How can a small protein grip a surface that mixes positive charges, negative charges and aromatic rings, many of them on loops? This site on the hydrolase MutT1 from Actinomycetota poses that problem: polar groups that lose their water need new partners, and the rings offer surfaces to cover.

Target sequence: MVLPKKTVEAAGGVVLRDREGGGVEVLLVHRPRYDDWSLPKGKLERGESFEDAAVREVLEETGLRCRLRDELEEVRYEDHKGRPKIVRYWLMDVAEDHGFEPNDEVDELRWLELHAAAALLTYEHDKELVAQTAAGGPAA

The starting design is a helical minibinder of 88 residues: MEENFAGYGEAFRRHYRRLERVAAAARRVAERTGNPEARRLAEQIVRDYEDGGDPEITAEAMRRSWRYNLRLLRRTRAILREDRAARR

The predicted pose of the binder on its target:
Amino acid sequence: MVLPKKTVEAAGGVVLRDREGGGVEVLLVHRPRYDDWSLPKGKLERGESFEDAAVREVLEETGLRCRLRDELEEVRYEDHKGRPKIVRYWLMDVAEDHGFEPNDEVDELRWLELHAAAALLTYEHDKELVAQTAAGGPAA
Amino acid sequence: MEENFAGYGEAFRRHYRRLERVAAAARRVAERTGNPEARRLAEQIVRDYEDGGDPEITAEAMRRSWRYNLRLLRRTRAILREDRAARR
């Protein structure tokens, strides 16, 4: 029997930009702790909406202030303490670039076209989010 | 239907139980230090434990996480030793 536990909530983004010469790029982050490539995301703060958390976490991790577009399929799993965890993701456009500073969670950014991004991403659920972007999102 | 996480979840939970001890040590440092860099490093360790890893995390990534957090804790403690020596 599994006793109910409080849900952990997080939000993140598939951040897009237009390439010079055409096409769209996605922003990936490198996390030194795991030596992996993933999408920017983080936990909600107390009283914060998922949308606000998505924008804030991307800004904190990457220096980019973004506007939200369509929401993507959410990701659900149990965390390391056995709590249900929900991560909601949005497509995002860059509104302002405040400059990237390597930080505690992220030490490198990379802009890649969608196919290359899917190849570099470490985790299947991130690859699936990028695939949703290619299949269903508006093209630039 | 009850899902059995014993196999996959046991390795994952064992890993994070080990990290819990490192996070506890880091938490004590963060609460007691006046050194900004030591505090930042200690808080990073605590935050990383509390956030946990990706559900698809591999055994290799678990090992990297363990080594990374231990390295941070060692750096934090070295800074504190230097600070105490400088204040004598």

All structures and binding effects described here are computed predictions rather than measurements. Each mutant is compared with the parent, the best design so far. Residues belong to the binder unless marked as the target's.

## Mutant 1

Problem: What does D51→S do in helix 2?

Solution: It ranks worse, and the parent stays. D51 forms a salt bridge with target K43, whereas serine only grazes target H80. Losing the charge pair probably explains the result, although S65 also loses its backbone hydrogen bond to target R33.

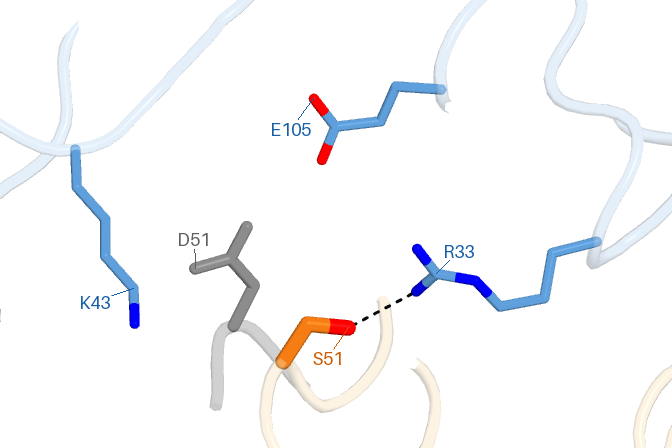
D51→S near target R33, K43 and E105, with the old side chain gray, the new one orange and target residues blue. The close-ups each come from a single predicted structure, whose polar contacts are dashed; only those that persist from model to model count as bonds in the text.

## Mutant 2

Problem: How does I57→M fare in the loop between helices 2 and 3?

Solution: The calculation favors it, making this the new parent. Both side chains rest against target Y34, and elsewhere R40 loses its salt bridge to target D104. The contacts do not explain the gain; perhaps flexible, unbranched methionine fits the ring more comfortably.

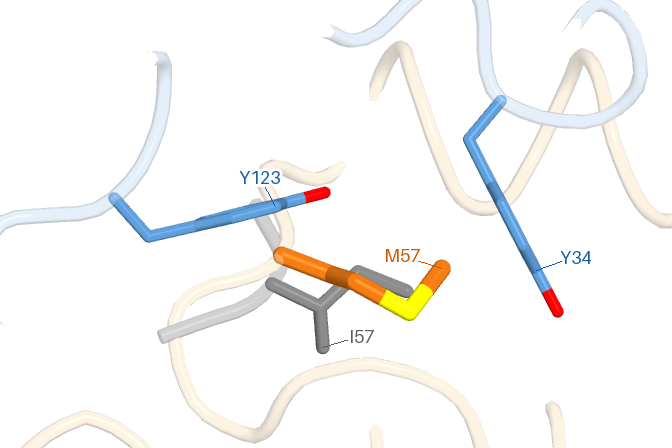
I57→M beside target Y34 and Y123.

## Mutant 3

Problem: What follows from Q44→L in helix 2?

Solution: The swap is predicted to be neutral and is not kept. Glutamine touches and hydrogen-bonds to target D104, while leucine only touches it. That bond apparently adds little, perhaps because water is an equally good partner.

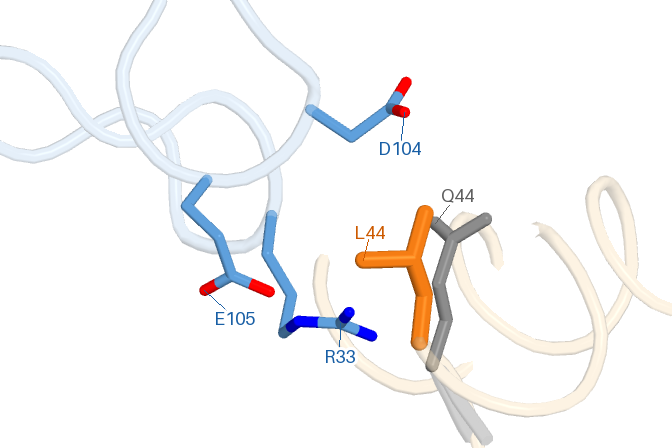
Q44→L near target R33, D104 and E105.

## Mutant 4

Problem: How does the loop swap D54→V rank?

Solution: Far worse, so it is discarded. D54 lies against target Y123 and H125 and hydrogen-bonds to the histidine, despite the nearby negative charge of target D126. With valine, the binder cannot be placed reliably. The position may need a polar group, but the new contacts are unknown.

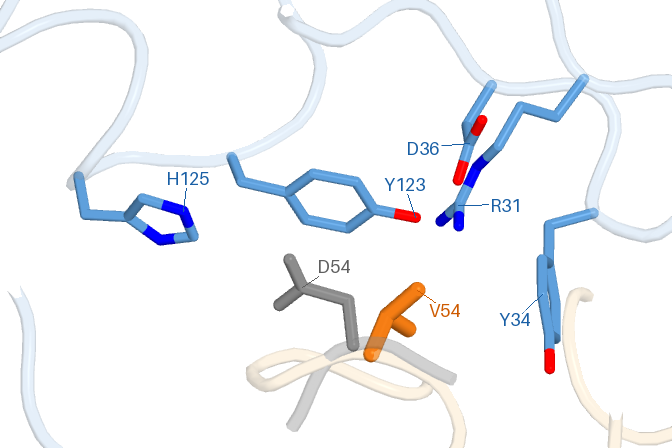
D54→V with target R31, Y34, D36, Y123 and H125.

## Mutant 5

Problem: What is the effect of A61→Q in helix 3?

Solution: This mutant outperforms the parent in silico and replaces it. Alanine scarcely reaches target Y34, but glutamine hydrogen-bonds to that residue's backbone and to target Y123. Its longer, amide-tipped side chain seems to span a gap. Nearby, M57 gains contact with target Y123, and R64 bonds to the backbone of target P32.

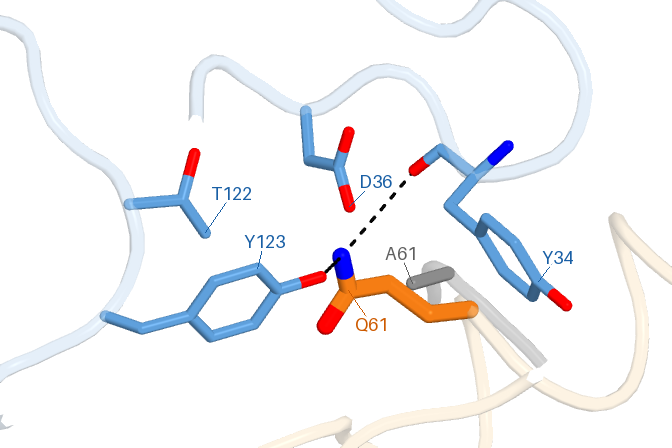
A61→Q among target Y34, D36, T122 and Y123.

## Mutant 6

Problem: How does helix 3 respond to N69→S + T76→V?

Solution: The pair is predicted to be beneficial, and both swaps carry forward. Serine preserves asparagine's hydrogen bond to target R33, and position 76 has no lasting target contact in either form. Elsewhere, D54 and M57 engage target H80 while some other polar contacts disappear. A subtle resettling may help, but neither swap can be credited alone.

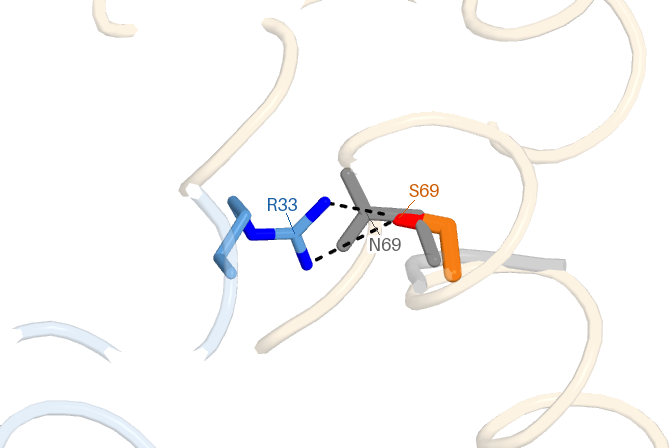
N69→S beside target R33.

## Mutant 7

Problem: What happens with M57→S + Q61→A, in the loop and helix 3?

Solution: The calculation strongly disfavors it, and the parent stands. Serine gives up methionine's packing against target Y34, H80 and Y123. Alanine cannot make glutamine's hydrogen bonds to target Y34 and Y123. Shortening both side chains probably leaves this aromatic patch poorly covered.

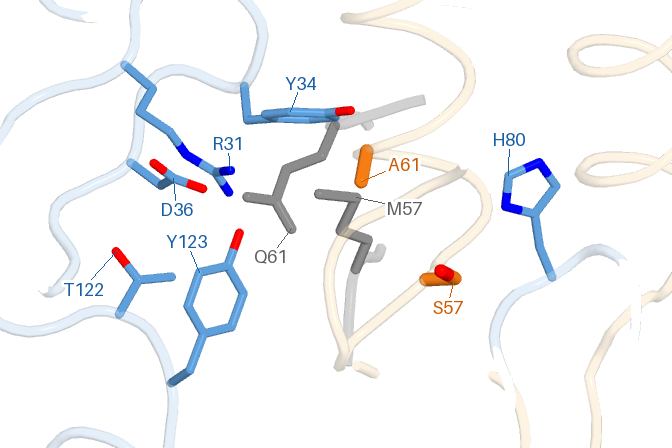
M57→S + Q61→A near target Y34, H80 and Y123.

## Mutant 8

Problem: Where does D54→S + Y68→L, in the loop and helix 3, rank?

Solution: It ranks worse and is dropped. S54 touches target Y77 in place of aspartate's contacts with target H80, Y123 and H125. L68 still meets target R33, but loses tyrosine's contact with target P32 and its hydrogen bond to the backbone of target D104. Either swap could be responsible.

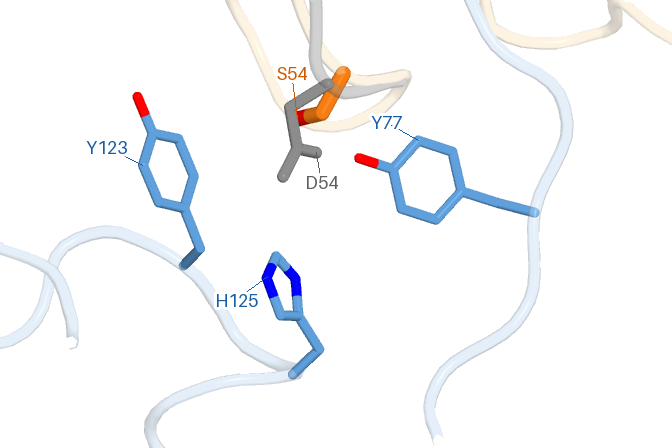
D54→S with target Y77, Y123 and H125.

## Mutant 9

Problem: What comes of Y49→H + E56→D, in helix 2 and the loop?

Solution: The mutant underperforms by a wide margin in silico and is not retained. Histidine only brushes target K81, where tyrosine sits snugly. Aspartate keeps glutamate's charge but loses its hydrogen bonds to the backbone of target E124 and H125. Both replacements may be too short, though their effects cannot be separated here.

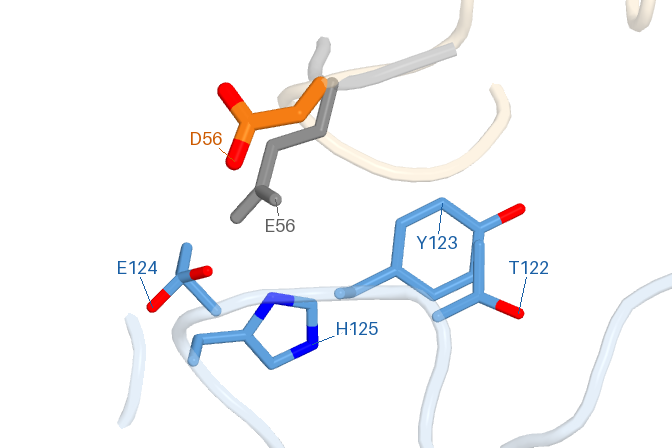
E56→D near target T122, Y123, E124 and H125.

## Mutant 10

Problem: How does E50→R + G52→M fare where helix 2 meets the loop?

Solution: It is predicted to be deleterious, leaving the parent in place. R50 keeps the backbone hydrogen bond to target R83 but brings positive charge near target K43. M52 leans on target Y34 and lacks glycine's backbone bonds to target H80. Repulsion, a distorted loop or both may be at work.

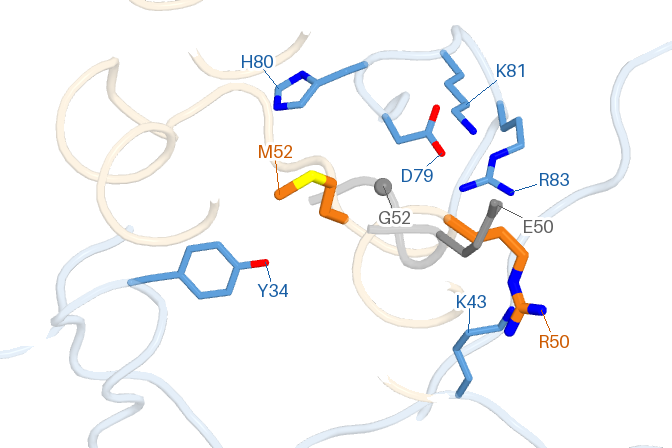
E50→R + G52→M with target Y34, K43, H80 and R83.

## Mutant 11

Problem: What does E56→I do in the loop?

Solution: It ranks far worse and is set aside. Glutamate nestles against target Y123 and E124 and bonds to the backbone of target E124 and H125; isoleucine merely skims target Y123. Carboxylates suit the free backbone NH groups at the start of a helix, so the swap probably removes such a cap. New salt bridges from D54 to target R31 and K41 do not appear to compensate.

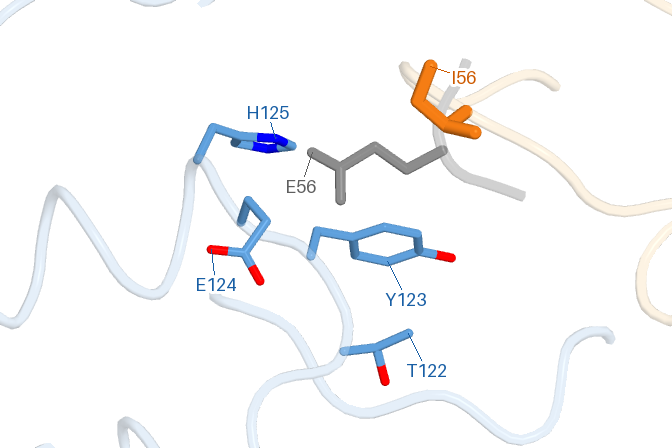
E56→I near target T122, Y123, E124 and H125.

## Mutant 12

Problem: What is the effect of the loop swap E56→D alone?

Solution: It is strongly disfavored by the calculation, so E56 stays. Aspartate holds no stable target contact, forfeiting glutamate's packing and its bonds to the target backbone. D54 also loses hydrogen bonds to target H80 and H125. Since the side chain is just one methylene shorter, reach appears to matter as well as charge. This swap could by itself account for mutant 9.

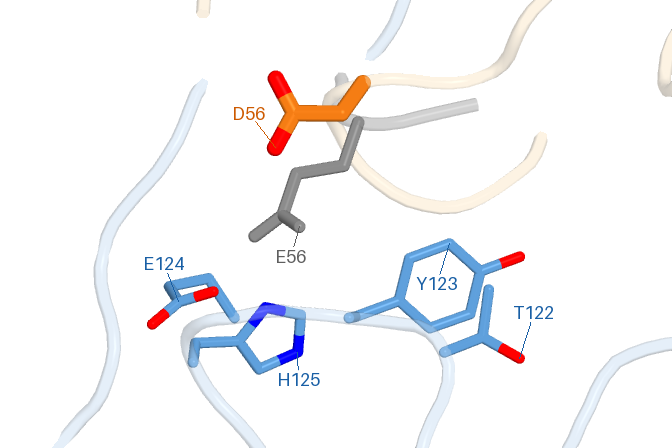
E56→D beside target T122, Y123, E124 and H125.

## Mutant 13

Problem: How does L41→Y + M57→K, in helix 2 and the loop, compare with the parent?

Solution: It underperforms in silico and is not kept. Either residue at 41 hardly meets target D104. Lysine retains methionine's contacts with target Y34 and Y123, but leaves target H80 and puts its charge near target R31. Repulsion is a plausible cause, though the pairing prevents a firm assignment.

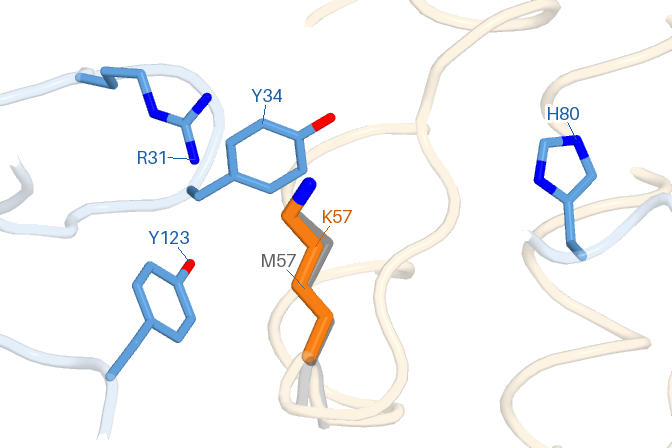
M57→K among target R31, Y34, H80 and Y123.

## Mutant 14

Problem: What follows from L72→N in helix 3?

Solution: The ranking is essentially unchanged, and the parent remains. Leucine lightly brushes target R33 and D104, and asparagine brushes only the latter. This peripheral position seems to have little to lose.

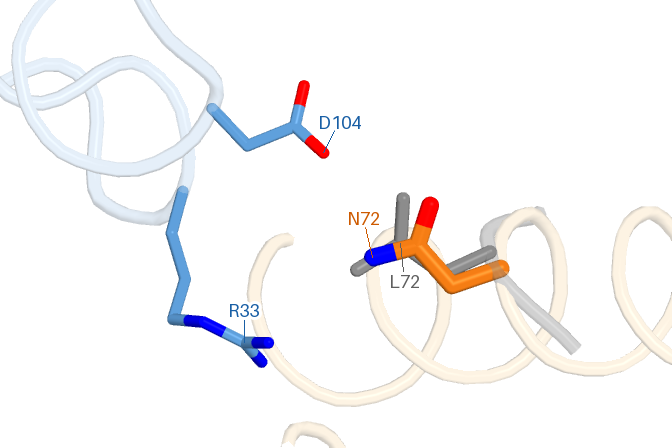
L72→N near target R33 and D104.

## Mutant 15

Problem: How does Y68→L fare on its own in helix 3?

Solution: The swap is predicted to be deleterious and is dropped. Leucine keeps contact with target R33 but not target P32, and has no hydroxyl for the backbone of target D104. Tyrosine's ring and polar tip probably both contribute. Mutant 8 therefore need not imply any penalty from D54→S.

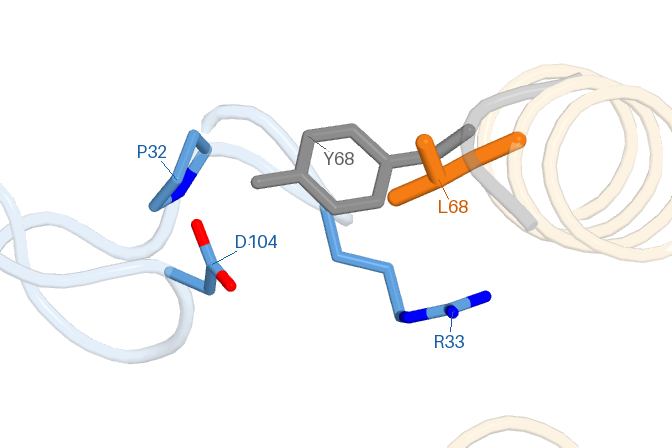
Y68→L beside target P32, R33 and D104.

## Mutant 16

Problem: What happens with Y8→Q + M57→P, in separate loops?

Solution: The mutant ranks far worse, and neither swap is kept. Q8 loses tyrosine's contact with target H80. Proline still touches that histidine but abandons methionine's other partners, target Y34 and Y123. Its rigid backbone may also reshape the loop, although each swap's share is unknown.

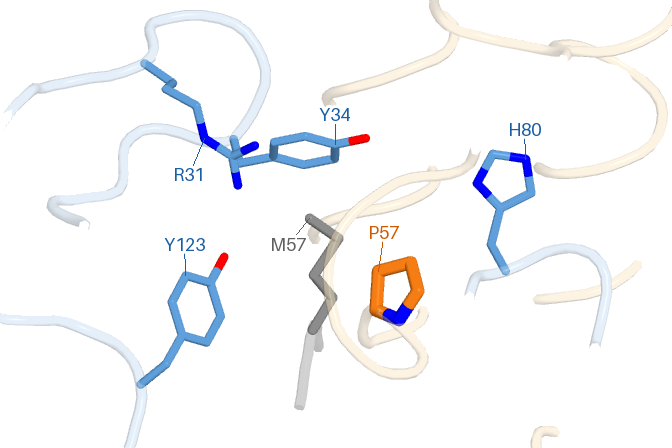
M57→P among target R31, Y34, H80 and Y123.

## Mutant 17

Problem: What comes of P55→I + Y68→L, in the loop and helix 3?

Solution: The calculation disfavors the pair, so the parent holds. Isoleucine rests on target Y77 as proline does, while L68 again retains only target R33. The binder shifts, and D54 and M57 lose contacts with target H80. Because Y68→L already ranks worse alone, the effect of P55→I is unresolved.

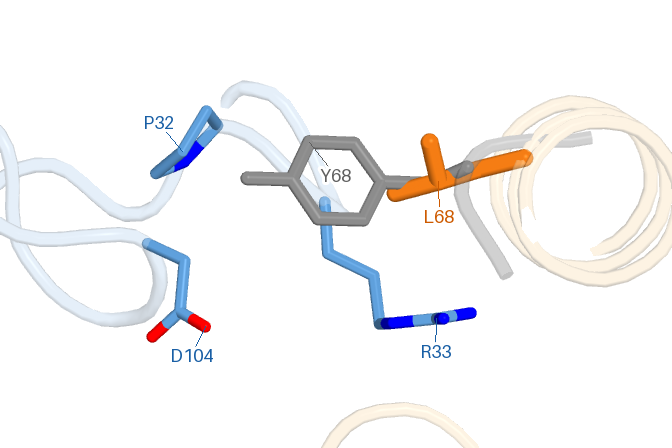
Y68→L with target P32, R33 and D104.

## Mutant 18

Problem: What does S65→V do in helix 3?

Solution: It is predicted to be strongly deleterious and is discarded. Serine fits against target R33 and Y34, bonding to the arginine through both backbone and side chain. Valine keeps only the contact with target Y34, and Y68 comes off target P32. Losing the hydroxyl and adding a branch probably disrupt a close polar fit.

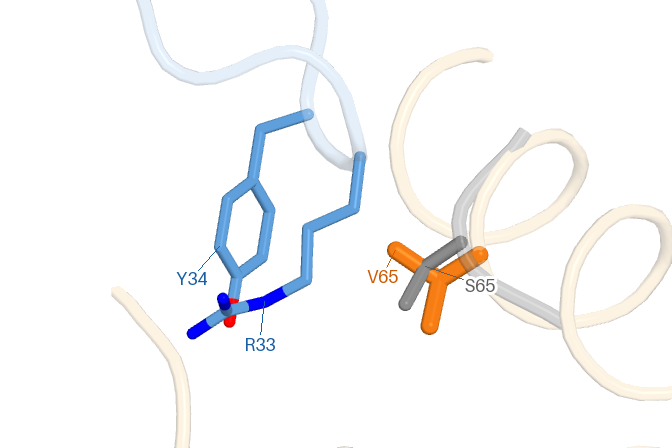
S65→V beside target R33 and Y34.

## What this target wants

The best design is mutant 6, which carries I57→M + A61→Q + N69→S + T76→V. It ranks far better than the start, and its interface is predicted with confidence.

Final sequence: MEENFAGYGEAFRRHYRRLERVAAAARRVAERTGNPEARRLAEQIVRDYEDGGDPEMTAEQMRRSWRYSLRLLRRVRAILREDRAARR

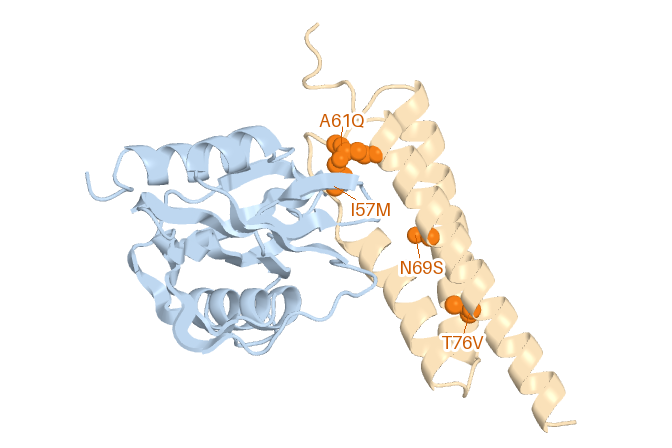
The final complex, with the target pale blue, the binder pale orange and side chains that differ from the start as orange spheres.

The predictions favor a binder loop fitted closely to target Y34, H80 and Y123 through H125. Position 56 calls for glutamate, long enough to reach the backbone of target E124 and H125. Position 57 does best with flexible, uncharged methionine among the rings. At 54, hydrogen-bonding aspartate is strongly preferred to valine.

Along helix 3, they favor glutamine at 61 to link target Y34 and Y123, small polar serine at 65 against target R33, and tyrosine at 68 to reach target P32 and D104. In helix 2, acidic D51 suits target K43. S69 and V76 are supported only as a pair, while positions 44 and 72 tolerate the swaps tried.

The predictions argue against shortening E56 or putting aliphatic side chains in place of the hydrogen-bonding ones at 54, 56, 65 and 68. Less certainly, since the evidence comes from paired swaps, they also discourage serine or proline at 57, bulk at 52, and positive charge near target R31 or K43.